# Design review: a nanobody against a Myceligenerans DUF86 protein

## The starting design and how it sat

The target was a DUF86 domain-containing protein from Myceligenerans sp. TRM 65318, and the binder was a nanobody of 117 residues. All structures and binding outcomes described here were computed, not measured.

Target sequence: MTDIRQALTEKYGERTVTSLDDFLEHTGMAARLVAVGRDRFFADEFVMLAAEAVAIRLGESINRMDKNFLGDHGHLGLRPILSARHVIAHGYDIIDHEVLWDAYTNDLPPIASAVRRLLDVPEPESATAATLPTS

Starting nanobody: DVQLVESGGGVVQPGGSLRLSCVASGYDVSDAVHGWYRQAPGKEREKVAHIRFSGRTDYADSAKGRFTISRDESKNTVYLQMNSLRPEDTAAYYCRAASFFGISTYWGQGTLVTVSS

The predicted pose of the binder on its target:
Amino acid sequence: MTDIRQALTEKYGERTVTSLDDFLEHTGMAARLVAVGRDRFFADEFVMLAAEAVAIRLGESINRMDKNFLGDHGHLGLRPILSARHVIAHGYDIIDHEVLWDAYTNDLPPIASAVRRLLDVPEPESATAATLPTS
Amino acid sequence: DVQLVESGGGVVQPGGSLRLSCVASGYDVSDAVHGWYRQAPGKEREKVAHIRFSGRTDYADSAKGRFTISRDESKNTVYLQMNSLRPEDTAAYYCRAASFFGISTYWGQGTLVTVSS
Repeated sequence: MTDIRQALTEKYGERTVTSLDDFLEHTGMAARLVAVGRDRFFADEFVMLAAEAVAIRLGESINRMDKNFLGDHGHLGLRPILSARHVIAHGYDIIDHEVLWDAYTNDLPPIASAVRRLLDVPEPESATAATLPTS
Repeated sequence: DVQLVESGGGVVQPGGSLRLSCVASGYDVSDAVHGWYRQAPGKEREKVAHIRFSGRTDYADSAKGRFTISRDESKNTVYLQMNSLRPEDTAAYYCRAASFFGISTYWGQGTLVTVSS
């Protein structure tokens, strides 16, 4: 039986494991935010503010992880998220909402799946079979 | 001090090829999503191709099969290889870099591509 959480705690500390859990929780929030559909994501001010807040919290969760964990697990793809918080900005600007939508729909899901596999956590219930409306 | 400098544009006959280059400085190209966009006179700027953090690529329908985006991490450069060019491809082409989630975005100044007889 996997006790992967215990092994990760012993090697990298409890803070890293808690941060991985926080990361997955916020990826779940990101998924729900884009599930409202593109039109509402861009038109609803509160959905967009939540999406921006979730993006910041995703970066913060990675920043709290042990540096050796991040180095040993580069295959998870977490580094670009951490780097986004760090240095590329040279003046505060408004988050580009098209890029945010694209990140939540195309880039973040594979990373979340890789983290779930690491923690031996099941994927969220599948919604891959979208039912077309009857015409 | 992020900077993107495009080059490789020019005049070419239909059916010809061009390779656009976008030299990045101030960051590693693997830490950003890159894209090529284009804007023809009187039209809105549109996506042509993206390359993701993992190296995975996607393309607009108009570019599929003819254009290839790639990056060379040793030269910190992103390319757009454009084959089988058509007059409809005439536009200013822009390189874009975006950090994860779009917290920071950058544009180059553009390079002009003209496809005409």

Residues are numbered sequentially along each chain, not by an antibody scheme.

The nanobody lay against a largely helical surface. Its CDR3 placed Phe100 and Phe101 among mostly hydrophobic target side chains, while its Arg96, Gly102 and Thr105 gathered around target Asp96 in a loop. From CDR2, Arg52 formed salt bridges with target Asp102 and Asp107. From CDR1, Ser30 and Asp31 reached target Arg79.

Each candidate was made from, and compared with, the best design so far, called the template.

## CDR3 and the target's helices

The first candidate changed binder Val33 to Ala and Phe101 to Leu. Val33 had only grazed target Asp107, whereas Phe101 had been enclosed by target Ala55, Leu58, Ile81, Leu100, Ala103 and Tyr104. Predicted affinity fell sharply. The complex could not be modelled reliably, so there were no new contacts to examine. Losing the enclosed ring seemed the likelier cause, though this pair could not establish that.

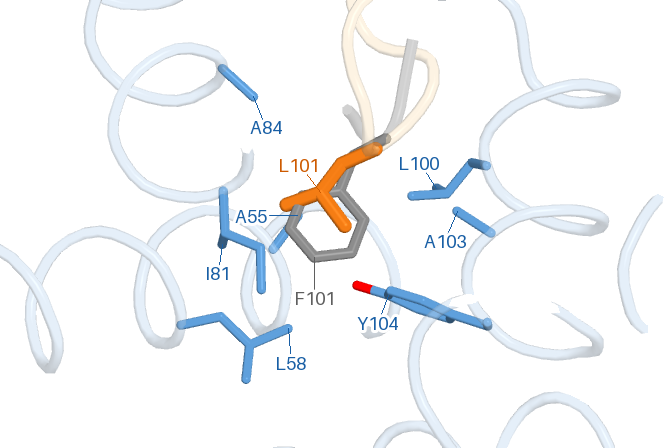
Binder Phe101 to Leu near target Ala55, Leu58, Ile81 and Tyr104, with the old side chain gray, the new one orange and target residues blue. Each close-up shows one of several predicted models, with close polar atoms joined by dashes; the text goes by what most predictions agree on, which may be fewer bonds.

The next candidate paired binder Arg52 to Lys with Phe100 to Tyr. Arg52 had bridged target Asp102 and Asp107 and touched Asn106, and Phe100 had rested against target Pro80, Ile81, Ala103, Asp107 and Ile111. The result was a fall in predicted affinity, with no dependable pose. Lysine offers fewer hydrogen bonds than arginine, and tyrosine brings a hydroxyl to a mostly nonpolar site, so either could have been responsible.

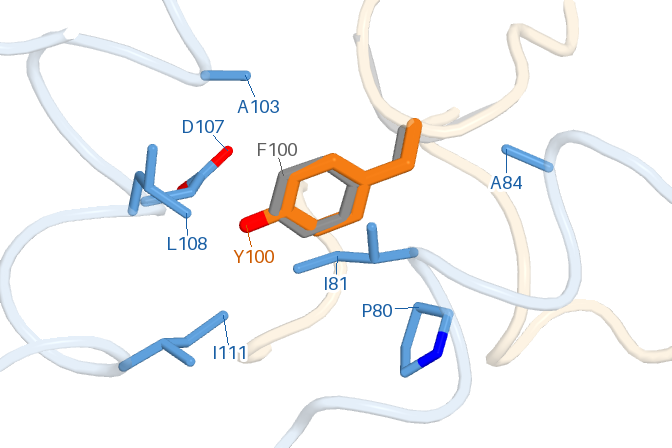
Binder Phe100 to Tyr beside target Pro80, Ile81, Asp107 and Ile111.

Binder Phe100 to Asp was tried alone, replacing the same ring between target Pro80 and Ala103. Predicted affinity fell steeply, and the binder's placement became uncertain. Aspartate probably gave up the hydrophobic packing while bringing a negative charge near target Asp107.

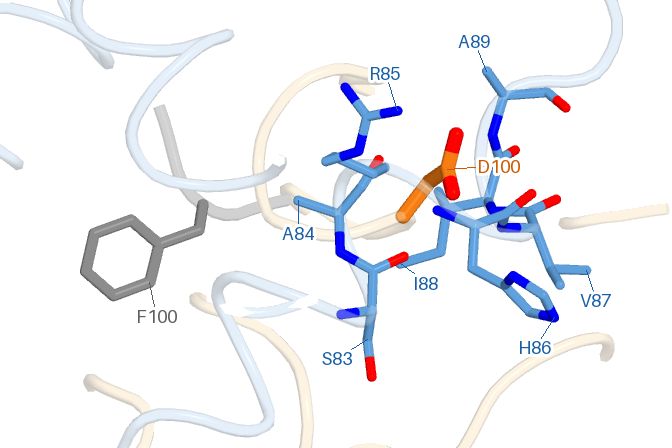
Binder Phe100 to Asp, overlaid on the template's pose, with target Ser83 through Ala89.

Binder Phe101 to Leu then came on its own, in the pocket lined by target Ala55, Leu58 and Tyr104. It brought a large fall in predicted affinity and left no trustworthy pose. This mutation was therefore damaging without any change at Val33. Hydrophobicity alone seemed insufficient, perhaps because leucine could not fill the space of a flat ring.

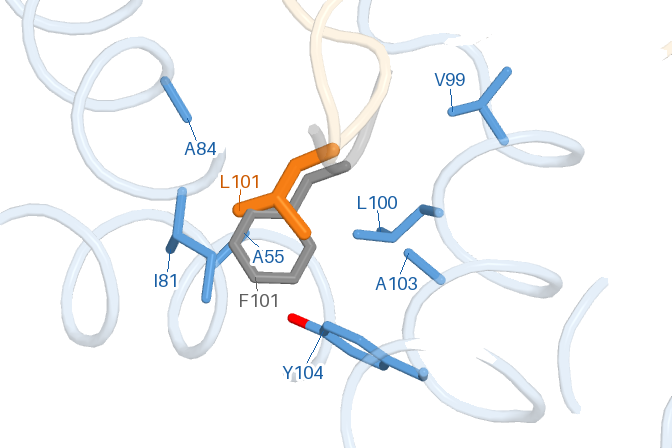
Binder Phe101 to Leu among target Ala55, Ile81, Leu100 and Tyr104.

Binder Gly102 to Asp altered a residue whose backbone had hydrogen-bonded to the backbone of target Asp96. Predicted affinity fell, and the model settled on no clear arrangement. A side chain may have crowded this close approach, with repulsion from target Asp96 a possible further cost.

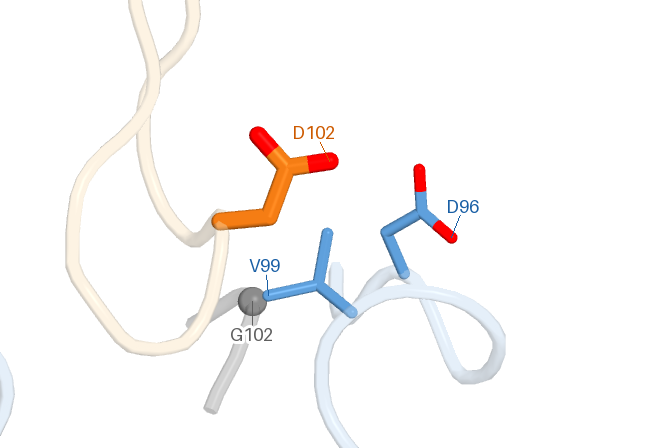
Binder Gly102 to Asp next to target Asp96 and Val99.

Another candidate combined binder Ala98 to Thr with Phe100 to Tyr. Ala98 had touched target Val99, and Phe100 had covered the patch around target Pro80 and Ile81. Predicted affinity fell here too, without a reliable pose. Both candidates containing Tyr100 had lost ground, which cast suspicion on the hydroxyl, but neither isolated it. The starting design remained the template.

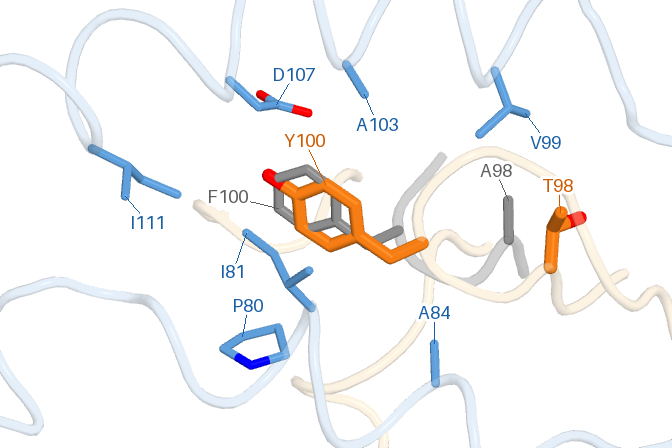
Binder Ala98 to Thr and Phe100 to Tyr with target Pro80, Ile81, Val99 and Asp107.

## Around target Pro80 and the Asp96 loop

Binder Asp31 to Tyr replaced a CDR1 residue that had formed a salt bridge with target Arg79 and touched Ser83. Predicted affinity rose, and this candidate became the template. Tyr31 lay against target Pro80 and Ser83, and the pose shifted. Binder Val33 now met target Val99, binder Arg56 paired with target Asp102, and binder Phe101 gained a backbone hydrogen bond to target Leu100. Packing was lost between binder Arg52 and target Asn106, and between binder Thr105 and target Asp96. The gain may have owed as much to this reseating as to the ring itself.

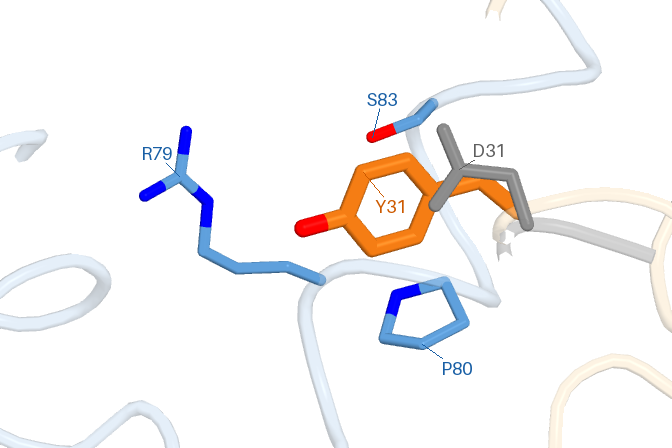
Binder Asp31 to Tyr beside target Arg79, Pro80 and Ser83.

Binder Gly102 to Asn put a neutral side chain at the backbone contact with target Asp96. Predicted affinity fell far below the template's, and no credible pose emerged. Since asparagine failed as well as aspartate, charge alone could not explain the sensitivity. Limited room, or a backbone shape suited to glycine, fitted both results.

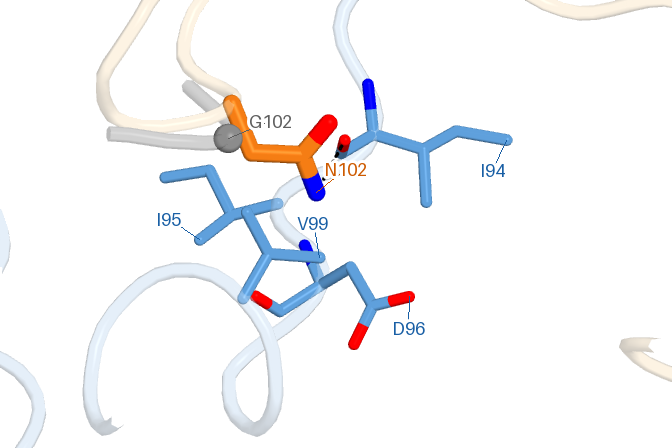
Binder Gly102 to Asn with target Ile94, Ile95, Asp96 and Val99.

Binder Phe53 to Tyr and Thr105 to Ser came together. Phe53 had contacted target Pro80 and Asp107, while Thr105 had hydrogen-bonded to the backbone of target Ile94. A large rise in predicted affinity followed, and both mutations were carried forward. Tyr53 kept only the Pro80 contact. Ser105 kept the bond to Ile94 and added a second, backbone to backbone. The unbranched serine may have let the chains lie closer, but its share could not be separated from that of Tyr53.

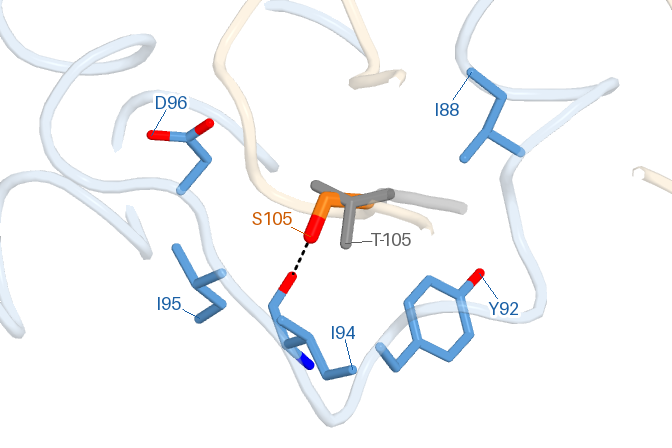
Binder Thr105 to Ser near target Ile88, Tyr92, Ile94 and Asp96.

## The hydrophobic pocket and its surroundings

The following candidate carried binder Tyr31 to Leu and Phe101 to Tyr. Tyr31 had leaned on target Ser83, and Phe101 had filled its pocket, which now included target Leu108. Predicted affinity fell heavily, leaving the pose unresolved. Burying a hydroxyl among nonpolar side chains was a plausible penalty, although Leu31 could also have contributed.

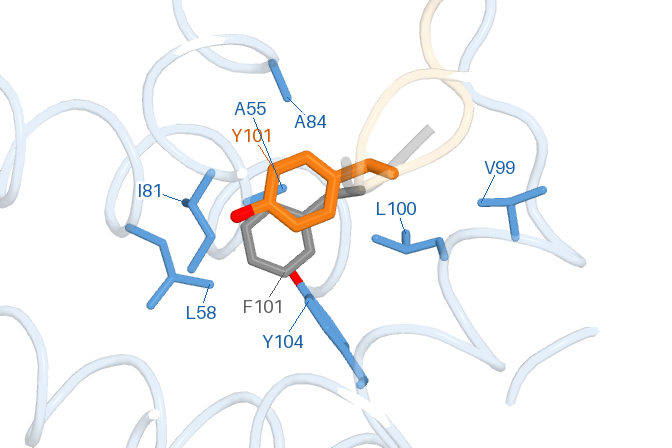
Binder Phe101 to Tyr among target Ala55, Leu58, Leu100 and Tyr104.

Binder Val33 to Leu was combined with Ser99 to Lys. Val33 had sat against target Val99, and Ser99 had only brushed target Ala84, Ile88 and Val99. The fall in predicted affinity was large, and the binder could not be placed with confidence. Both replacements were bulkier, so crowding was a reasonable guess, as was the cost of a charge near hydrophobic residues.

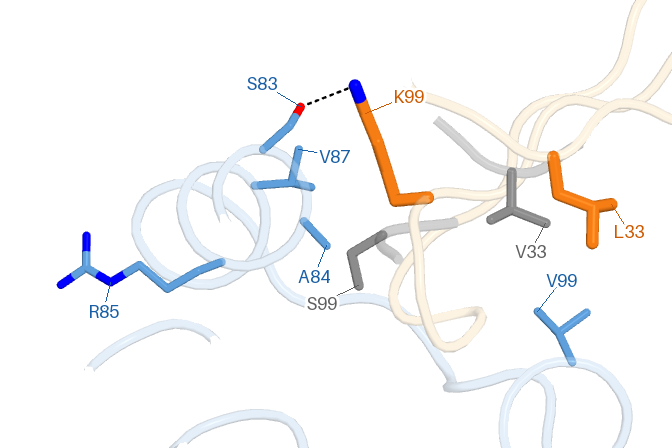
Binder Val33 to Leu and Ser99 to Lys with target Ser83, Ala84, Val87 and Val99.

Next came binder Arg96 to Lys and Phe101 to Asn. Arg96 had formed a salt bridge with target Asp96, and Phe101 had occupied the pocket. Predicted affinity fell sharply. Lys96 preserved the salt bridge, but Asn101 touched only target Ala55. Binder His50 also lost target Glu98, and binder Ser105 lost its backbone-to-backbone bond with target Ile94. The contacts pointed to the poorly filled pocket, without clearing Lys96.

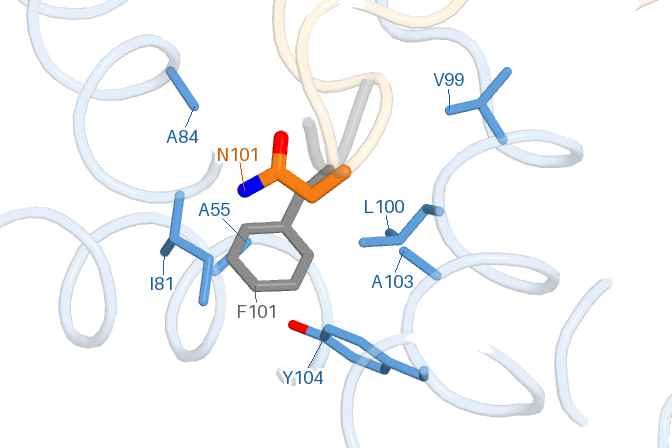
Binder Phe101 to Asn with target Ala55, Ile81, Leu100 and Tyr104.

## CDR1 and CDR2

Binder Tyr27 to His changed a CDR1 ring that had rested on target Val87. This single mutation made predicted affinity fall a long way. His27 held no lasting target contact, and binder Val33, His50 and Phe101 lost their contacts with target Val99, Glu98 and Leu108, respectively. Those scattered losses suggested that tyrosine had helped set the position of the whole binder.

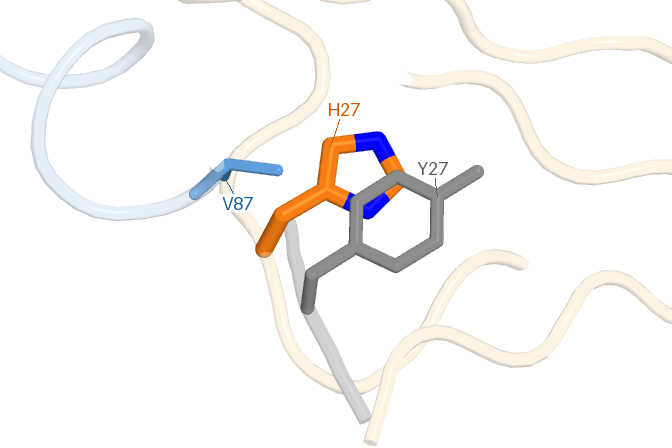
Binder Tyr27 to His beside target Val87.

Binder Val33 to Leu was then paired with Arg52 to Leu. Val33 had touched target Val99, while Arg52 had lain over target Ala103 and bridged Asp102 and Asp107. Predicted affinity fell steeply, with no dependable model of the complex. Removing a positive charge from this acidic patch was a likely cost, but Leu33 had now appeared in two much poorer candidates and was also suspect.

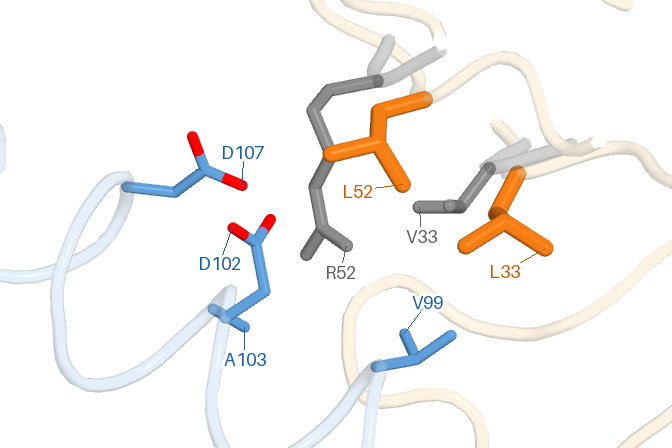
Binder Val33 to Leu and Arg52 to Leu with target Val99, Asp102, Ala103 and Asp107.

One candidate joined binder Val29 to Ile with Tyr31 to Asp, restoring the starting residue at 31. Val29 had made no steady contact, and Tyr31 had touched target Ser83. Predicted affinity rose, and both mutations entered the template. Ile29 still had no stable partner, and Asp31 only skimmed target Ser83 and Ala84. Binder His50 traded its contact with target Glu98 for packing and a hydrogen bond with target Asp102, while binder Arg56 lost target Asn106. Contacts at the mutated positions did not explain the gain. Ile29 may have adjusted the loop from within, and Tyr31 was evidently dispensable in this setting.

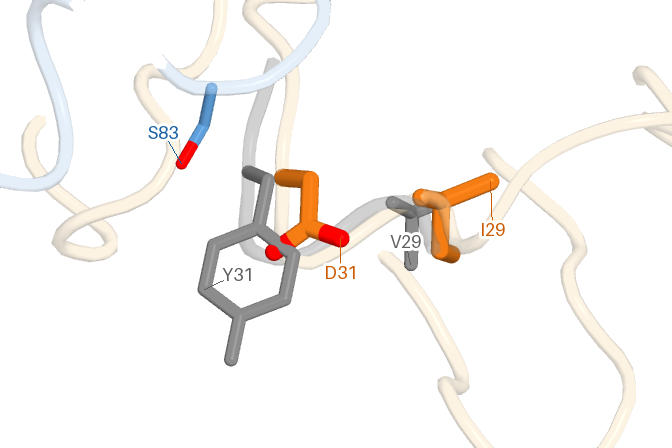
Binder Val29 to Ile and Tyr31 to Asp near target Ser83.

Binder Tyr53 to His exchanged the CDR2 ring lying on target Pro80. The outcome was a rise in predicted affinity, so His53 was kept. It touched the same proline, while binder Arg52 lost its salt bridge to target Asp102. Phenylalanine, tyrosine and histidine had all reached Pro80, and the contacts did not reveal why histidine was preferred.

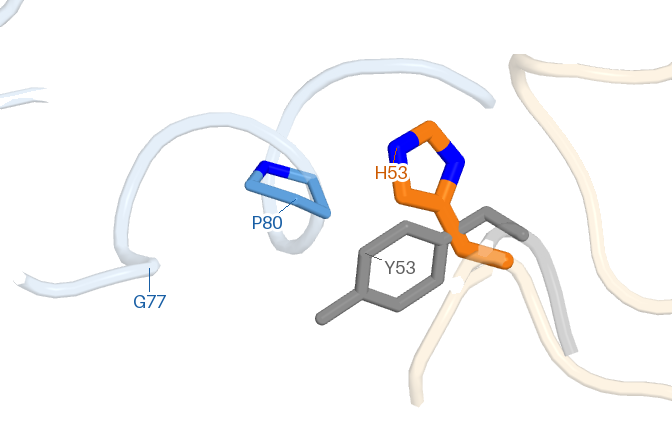
Binder Tyr53 to His beside target Gly77 and Pro80.

## CDR3 beside target Ile88 and Asp96

Binder Ala97 to Ser was tried with Gly102 to Glu. Ala97 had made marginal contact with target Ile88, and Gly102 had held the backbone bond to target Asp96. Predicted affinity fell sharply. Ser97 had no steady contact, and Glu102 lay against target Val99 without that backbone bond. The pose shifted, bringing binder Ile103 onto target Ile88 and binder Ser104 onto target Val87. Binder Val2, Val33 and Tyr37 lost target Val87, Val99 and Asp96, respectively. This agreed with a need for glycine at 102, although Ser97 was not tested separately.

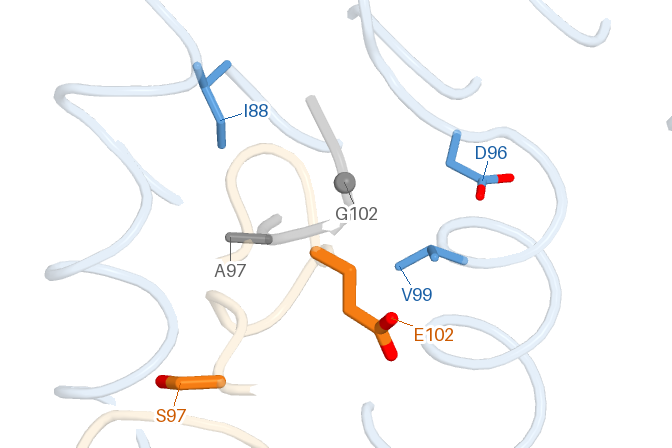
Binder Ala97 to Ser and Gly102 to Glu with target Ile88, Asp96 and Val99.

## The final design and what the target wanted

The best design was the template that gained His53. It differed from the start by Val29 to Ile, Phe53 to His and Thr105 to Ser. Its predicted affinity was far higher than the start's, and its interface was modelled with confidence.

Final nanobody: DVQLVESGGGVVQPGGSLRLSCVASGYDISDAVHGWYRQAPGKEREKVAHIRHSGRTDYADSAKGRFTISRDESKNTVYLQMNSLRPEDTAAYYCRAASFFGISSYWGQGTLVTVSS

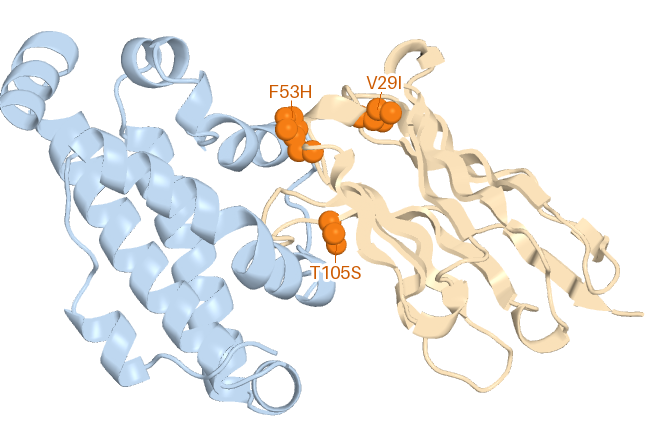
The whole final complex, with the target pale blue, the binder pale orange and the side chains that differ from the start as orange spheres.

The predictions most clearly favored phenylalanine at binder 101, filling the pocket around target Ala55, Leu58, Ile81 and Tyr104, and glycine at binder 102, bonded to the backbone of target Asp96. They also favored keeping binder Phe100 on target Pro80 and Ile81, and tyrosine over histidine at binder 27. The best design met the target's acidic residues with arginines: binder Arg96 at Asp96, and binder Arg52 and Arg56 at the Asp102 and Asp107 patch. The need for each arginine was not isolated.

Predicted gains lay around this core, with histidine at binder 53 against target Pro80, serine at binder 105 along the backbone of target Ile94, and isoleucine at binder 29. The last two were favored only as members of pairs, and binder 31 accepted aspartate or tyrosine depending on context. The predictions argued against smaller or more polar replacements for either central phenylalanine and against every side chain tried at binder 102. On weaker evidence, they also disfavored added bulk at binder 33, 98 and 99.